# Nanobody substitutions against bacterial methionine–tRNA ligase

One phenylalanine stands out at this site on bacterial methionine–tRNA ligase, as the only residue there that sits on a helix. The rest lie in strands and loops, where charged side chains mix with hydrophobic ones.

Here is the target: METITYDDFAKLNIRIGTIVSVETIEGADKLLKLMVDVGEEAPRQILSGIRTFFEDPQELVGKQCPFLINLAPRTIRGLESNGMILAAGDNETFSLLHPAKPLPHGTEVH

And here is our starting nanobody: QVQLQESGGGLVQAGGSLRLSCTTSGRTSTLRALSWFRQAPGEEREFVGAILVRGGSTDYADSVKGRFTISRDNAKNTFYLQMNSLKTEDTAVYYCAAAHVLGFAEPEMQDYWGQGTQVTVSS

Folding the sequences together gives this model.
């Protein structure tokens, strides 16, 4: 198992974000477009391949999850993605992660 | 850095079978998904199927479900695409790809690509 230092971990900017809106993307059946409040002036757009885990993606609105917000941006189907939702498991054990109680938008995960 | 190399492409008659291999090398410990895509002339790359590195769950495009199967041999750092009941519309260059994230069905979410192997299905 490869080890890392605290300096390596400190490079990650992980924040508790609140999902403000969720949209599906035409032609991309596995993607969701999330608008996420991470304590910044405006919500971030983050695309994530988690569509198939939710019968109704609108149930995600209002939920808090950890987000990596300093991942290099990607453009997917002409849409910019500025971060990554952190989750656990795989197709059979998939789960989002939530704080045990509500937190201010953008609370640091350390 | 991760490197991927496909092999096993070729010419096969419709109804036949072919197995593609993709060998992975380099720093592979952070990969989450290993995928196959294909591209016919004049078309965009399309998702064929994927296997999740942890757990080994598979997912397939509707057009290939029931005919194609993805498997892994971790000892050889290789994953495979078994293609059965091939149709002329399966003719394409097949690419293996790898990603750090679970959004494996989109070409733009792949972090690494192989160079491609031609599969031609004759009638």
């Amino acid at each position: 198992m490869e080890t890392i230092t605290y300096d390596d971990f400190a490079k990650l900017n992980i924040r508790i974000g609140t999902i403000v809106s969720v949209e599906t993307i035409e032609g991309a059946d596995k993607l969701l477009k999330l608008m996420v409040d991470v304590g910044e002036e405006a919500p971030r757009q983050i695309l994530s391949g988690i569509r198939t885990f939710f019968e109704d993606p609108q149930e995600l609105v209002g939920k808090q999850c950890p987000f990596l917000i300093n991942l290099a941006p990607r453009t997917i189907r002409g849409l910019e993605s500025n971060g990554m939702i952190l989750a656990a498991g795989d197709n059979e054990t998939f789960s989002l992660l939530h704080p045990a109680k509500p937190l201010p938008h953008g609370t640091e995960v350390h | 850095q991760v490197q991927l190399q496909e092999s096993g492409g070729g010419l096969v008659q419709a109804g036949g079978s072919l197995r593609l291999s993709c060998t992975t090398s380099g720093r592979t410990s952070t990969l989450r998904a290993l995928s196959w895509f294909r591209q016919a002339p004049g078309e965009e790359r399309e998702f064929v199927g994927a296997i999740l590195v942890r757990g080994g769950s598979t997912d397939y495009a509707d057009s290939v479900k029931g005919r194609f199967t993805i498997s892994r041999d971790n000892a050889k750092n290789t994953f495979y695409l078994q293609m059965n009941s091939l149709k002329t519309e399966d003719t394409a260059v097949y690419y293996c790809a790898a990603a750090h994230v679970l959004g494996f069905a989109e070409p733009e979410m792949q972090d690494y690509w192989g160079q491609g192997t031609q599969v031609t299905v004759s009638s």

Numbering runs sequentially along each chain, without an antibody scheme. Nothing here is measured: the structures are predicted, and each outcome comes from a computed interface score. Every mutant is made from the running best and compared with it, beginning with the starting nanobody.

1. We begin in the binder's CDR3 with E106L and M109E, which together are predicted to diminish binding. E106 lies against the target's L31, I76 and R77 and forms a salt bridge with that arginine. M109 rests on the target's I76 and makes a backbone hydrogen bond to R74. The mutant cannot be placed reliably, so we cannot divide the blame, and we keep the starting design.

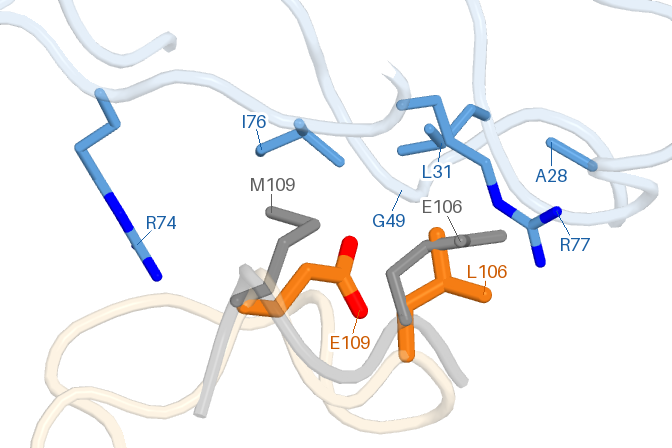
E106L and M109E are shown near the target's L31, R74, I76 and R77, with old side chains gray, new ones orange and target residues blue. The close-ups each come from a single predicted structure, whose polar contacts are dashed; the description keeps to bonds found in a majority of the models.

2. With R54H, in CDR2, predicted affinity stays about the same. The arginine only grazes the target's D90, which suggests there is little to lose, although the histidine mutant's placement is uncertain. We keep R54.

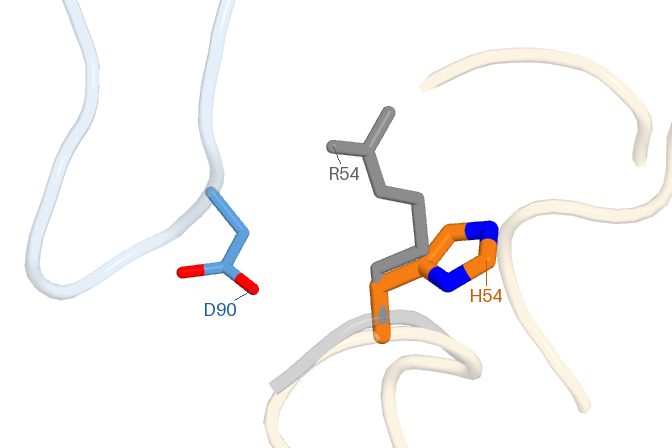
R54H is shown beside the target's D90.

3. The CDR3 pair G103F and Q110Y is predicted to boost binding. G103 brushes the target's G49, whereas F103 finds no steady partner, and position 110 only skims the target's R74 before and after. The binder's E108 does gain a backbone hydrogen bond to R74, so the benefit may be indirect, through the loop's shape. Both substitutions go forward.

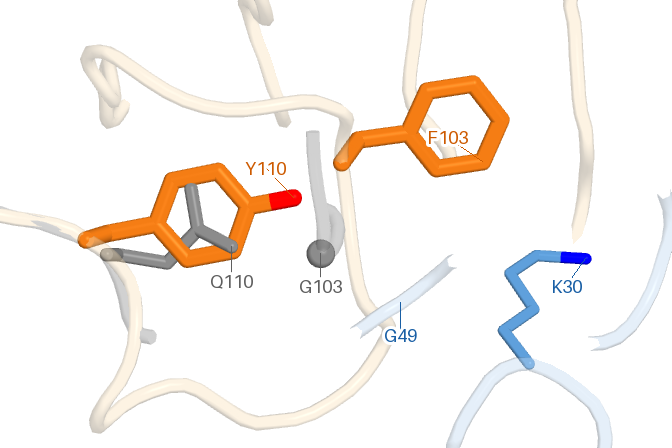
G103F and Q110Y appear with the target's K30 and G49.

4. Staying in CDR3, we take F103D with F104Y, and predicted affinity rises. D103 makes a hydrogen bond to the backbone of the target's G49, something phenylalanine's side chain cannot do. Position 104 leaves the target's L31, S48 and G49 to lean on N91 and hydrogen-bond with it. Either new polar contact could be helping, and both substitutions join the running best.

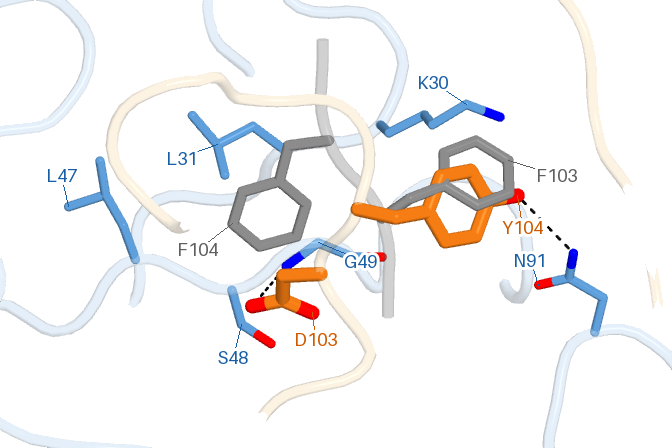
F103D and F104Y are drawn with the target's L31, S48, G49 and N91.

5. Y104F alone is inferior by the score. Without the hydroxyl, the hydrogen bond to the target's N91 goes, and the ring hardly reaches that residue. The hydroxyl therefore seems useful in this setting, and Y104 stays.

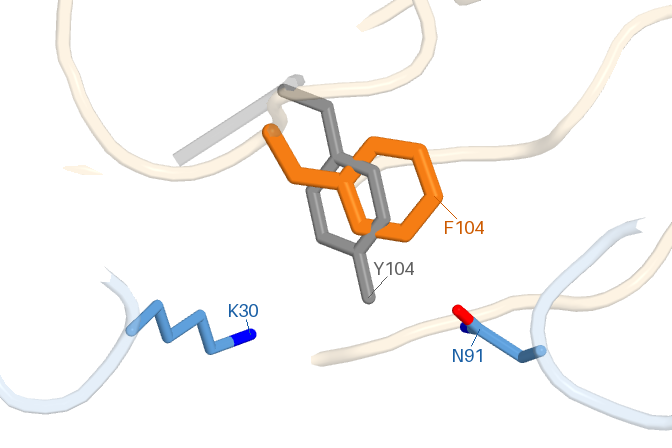
Y104F is shown with the target's K30 and N91.

6. D111S, late in CDR3, is predicted to destabilize the complex. Aspartate forms a salt bridge with the target's R74, while the short, neutral serine holds no lasting contact. The binder's M109 also loses its backbone hydrogen bond to R74, so the charge pair may hold the neighbouring backbone in place. We keep D111.

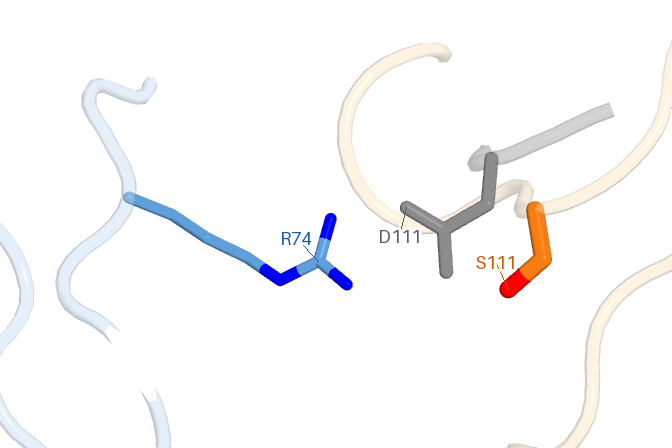
D111S appears beside the target's R74.

7. When D103F and M109D come together in CDR3, predicted affinity falls sharply. They remove the side chain that hydrogen-bonds to the target's G49 backbone and put a charge where methionine covers the target's I76. No dependable pose emerges. As in the first mutant, an acid may be a poor neighbour for isoleucine, but neither mutant isolates that effect. The running best stands.

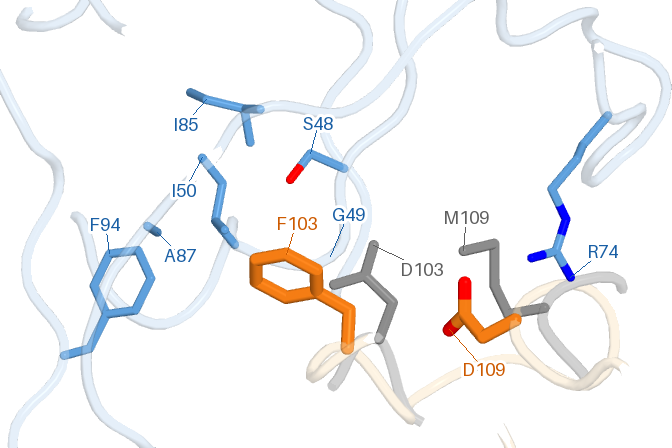
D103F and M109D are drawn with target residues including G49, R74 and F94.

8. E106L on its own is predicted to diminish binding greatly. This CDR3 glutamate sits against the target's L31 and I76 while pairing with R77. Leucine could offer hydrophobic contact but no charge, and the mutant has no trustworthy placement. The carboxylate probably matters, and E106 is retained.

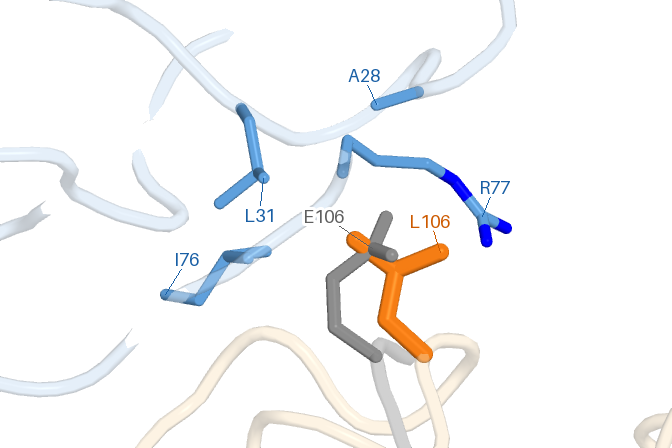
E106L is shown with the target's A28, L31, I76 and R77.

9. S29K in CDR1 with D111Y in CDR3 is far inferior by the score. S29 hydrogen-bonds to the target's E2 and D111 pairs with the target's R74, whereas the mutant's pose is unresolved. Losing the aspartate's charge is a plausible cause, given D111S, though either bulkier side chain may add to the cost. Neither is kept.

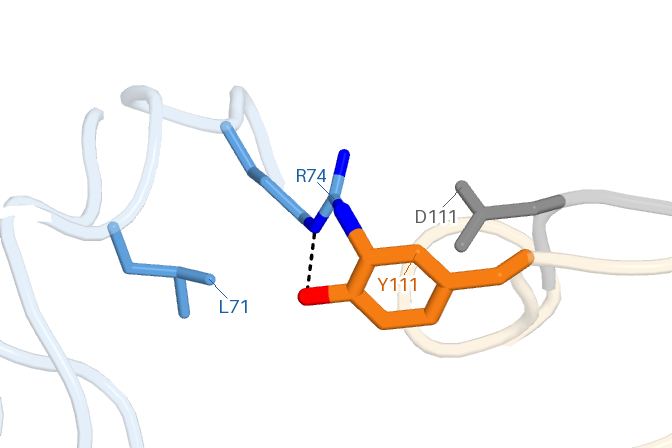
D111Y appears with the target's L71 and R74.

10. L52S, in CDR2, is predicted to stabilize the complex. Both side chains touch the target's D90, so the differences lie nearby. The binder's S57 gains a hydrogen bond to D90 and contact with the target's E92, and its T58 gains a backbone hydrogen bond to the target's N91, which Y104 releases. Perhaps the smaller serine lets CDR2 settle against this polar loop. S52 goes forward.

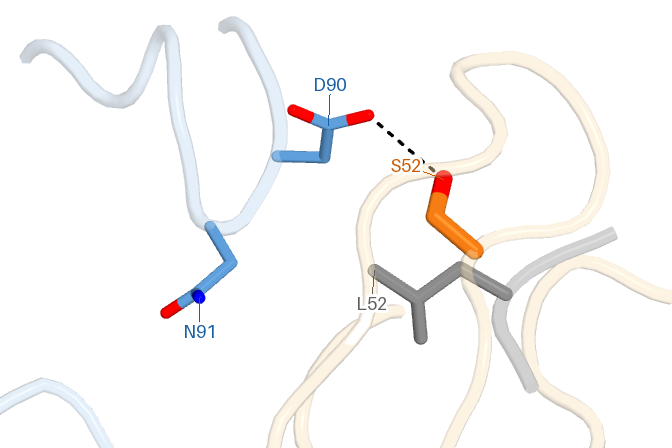
L52S is drawn beside the target's D90 and N91.

11. With E106S in CDR3, predicted affinity falls steeply. Serine touches the target's K30, giving up glutamate's contacts with L31, I76 and R77. The pose shifts: the binder's E108 takes over the R77 salt bridge and its D59 bonds to the target's N91, but its R27 loses a salt bridge to E2 and T58 loses its bond to N91. E106 seems to help position the whole nanobody, and we keep it.

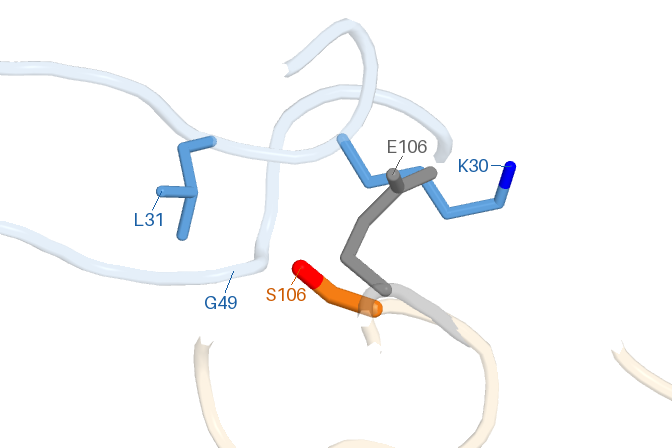
E106S is shown with the target's K30, L31 and G49, the old binder laid onto the new pose.

12. S57K in CDR2 plus D111E in CDR3 is predicted to destabilize the complex severely. S57 fits against the target's D90 and E92, and D111 pairs with the target's R74. Both replacements have suitable charges, so their extra length may be the trouble, but without a reliable pose we cannot tell. Both are set aside.

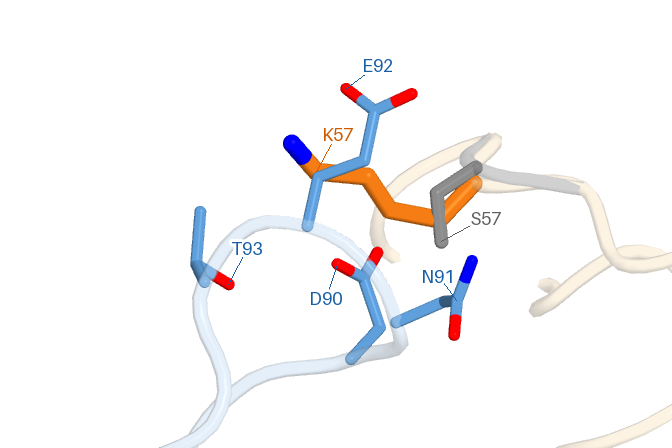
S57K appears with the target's D90, N91, E92 and T93, the mutant laid onto the earlier design's pose.

13. E108M, in CDR3, comes out far inferior by the score. E108 makes a backbone hydrogen bond to the target's R74, lies along I76 and hydrogen-bonds to the backbone of R77. Methionine has similar reach but lacks the carboxylate for that last bond, which may be why no convincing placement is found. E108 stays.

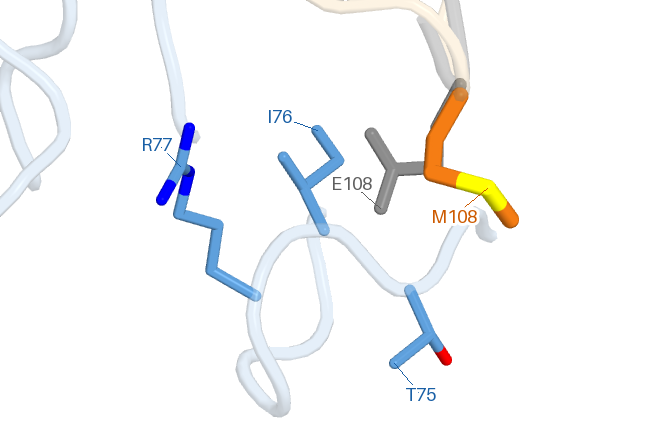
E108M is drawn with the target's T75, I76 and R77.

14. The CDR2 pair S57K and D59S is predicted to diminish binding heavily. It removes the serine that bonds to the target's D90 and the aspartate that forms a salt bridge with the target's K30, leaving the pose uncertain. Both mutants carrying K57 fare badly, but neither tests it alone. The running best is unchanged.

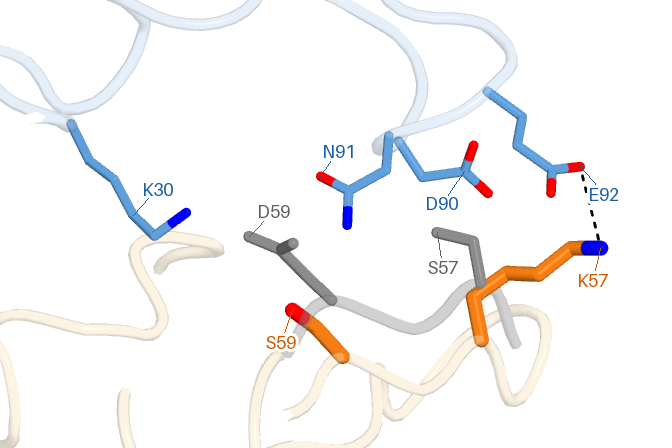
S57K and D59S are shown with the target's K30, D90, N91 and E92.

15. For Y104D, in CDR3, predicted affinity falls. Tyrosine here only brushes the target's N91, while aspartate meets K30 in a shifted pose. The binder's D103 gains bonds to K30 and N91, and its L102 reaches the target's F53, but S57 and T58 in CDR2 lose their hold on the target's D90–E92 loop. Those losses apparently outweigh the gains, and we keep Y104.

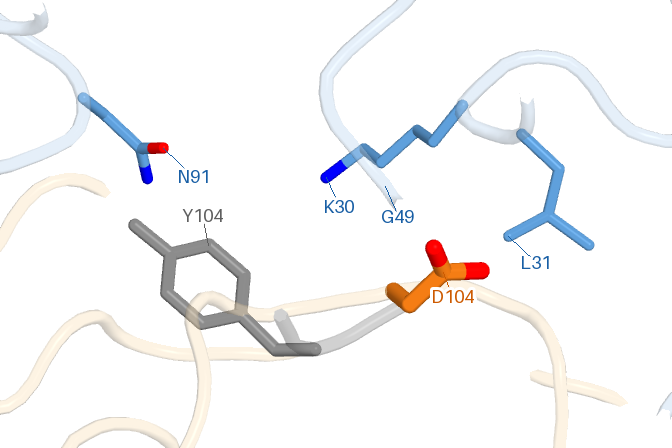
Y104D appears with the target's K30, L31, G49 and N91.

16. D103F by itself is predicted to boost binding greatly. This CDR3 position trades its hydrogen bond to the target's G49 backbone for a ring nestled among G49, D90, N91 and the aromatic F53 and F94. The binder's Y104 now meets the target's L31 and bonds to the backbone of L47. Burying the ring plausibly outweighs a new close approach of like charges, binder D62 and target D29. Recall that F103 has no steady partner in the third mutant, so its fit may depend on S52, Y104 or both. This becomes the running best.

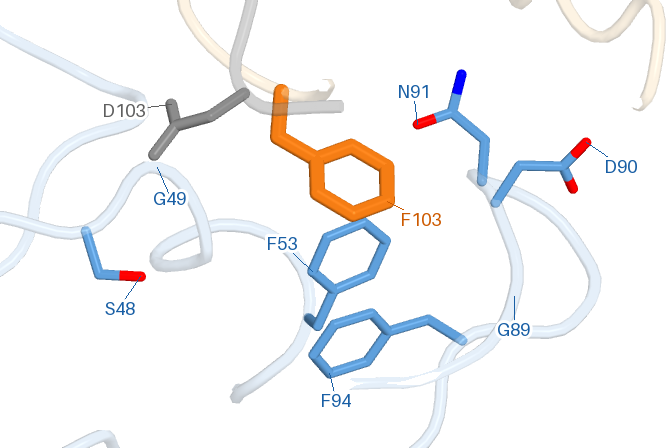
D103F is drawn with target residues including G49, F53, D90, N91 and F94.

17. Next door, L102F is predicted to destabilize the complex. Leucine rests on the target's D90, and phenylalanine reaches N91 as well. Meanwhile the binder's S57 loses its hydrogen bond to N91 and F103 loses contact with it, which suggests that the larger ring crowds its neighbours. L102 is retained.

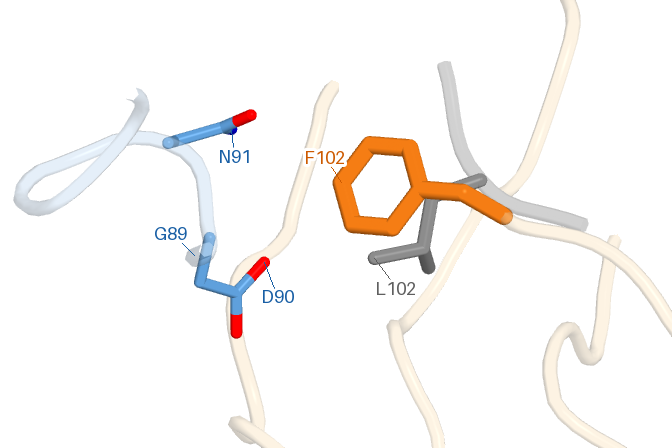
L102F is shown with the target's G89, D90 and N91.

The overall best is mutant 16, which carries L52S, G103F, F104Y and Q110Y relative to the start. It is far superior to the start by the score, and its interface is predicted with confidence.

Here is its sequence: QVQLQESGGGLVQAGGSLRLSCTTSGRTSTLRALSWFRQAPGEEREFVGAISVRGGSTDYADSVKGRFTISRDNAKNTFYLQMNSLKTEDTAVYYCAAAHVLFYAEPEMYDYWGQGTQVTVSS

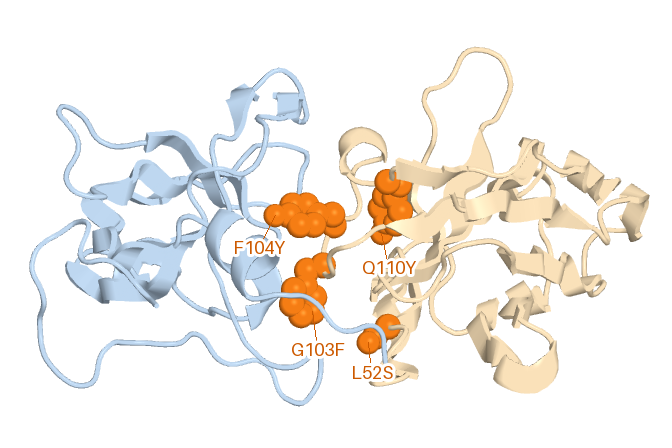
The whole final complex shows the target in pale blue and the binder in pale orange, with side chains that differ from the start as orange spheres.

So what does this target want from a binder? The predictions favor phenylalanine at 103, against the target's F53 and F94, when accompanied by a small serine at 52 and tyrosine at 104. Further along CDR3, they favor glutamates at 106 and 108 by the target's I76 and R77, and aspartate at 111 opposite its R74. The binder's M109 covers I76, although it is never varied alone.

Outside CDR3, the favored design holds the target's D90 and N91 through S57 and the T58 backbone, pairs D59 with the target's K30, and meets the target's E2 with R27 and S29. The predictions disfavor neutral replacements for the CDR3 acids at 106, 108 and 111, aspartate at 104 and phenylalanine at 102. With less certainty, since the evidence comes from paired substitutions, they also argue against lysine at 57 and an acid at 109.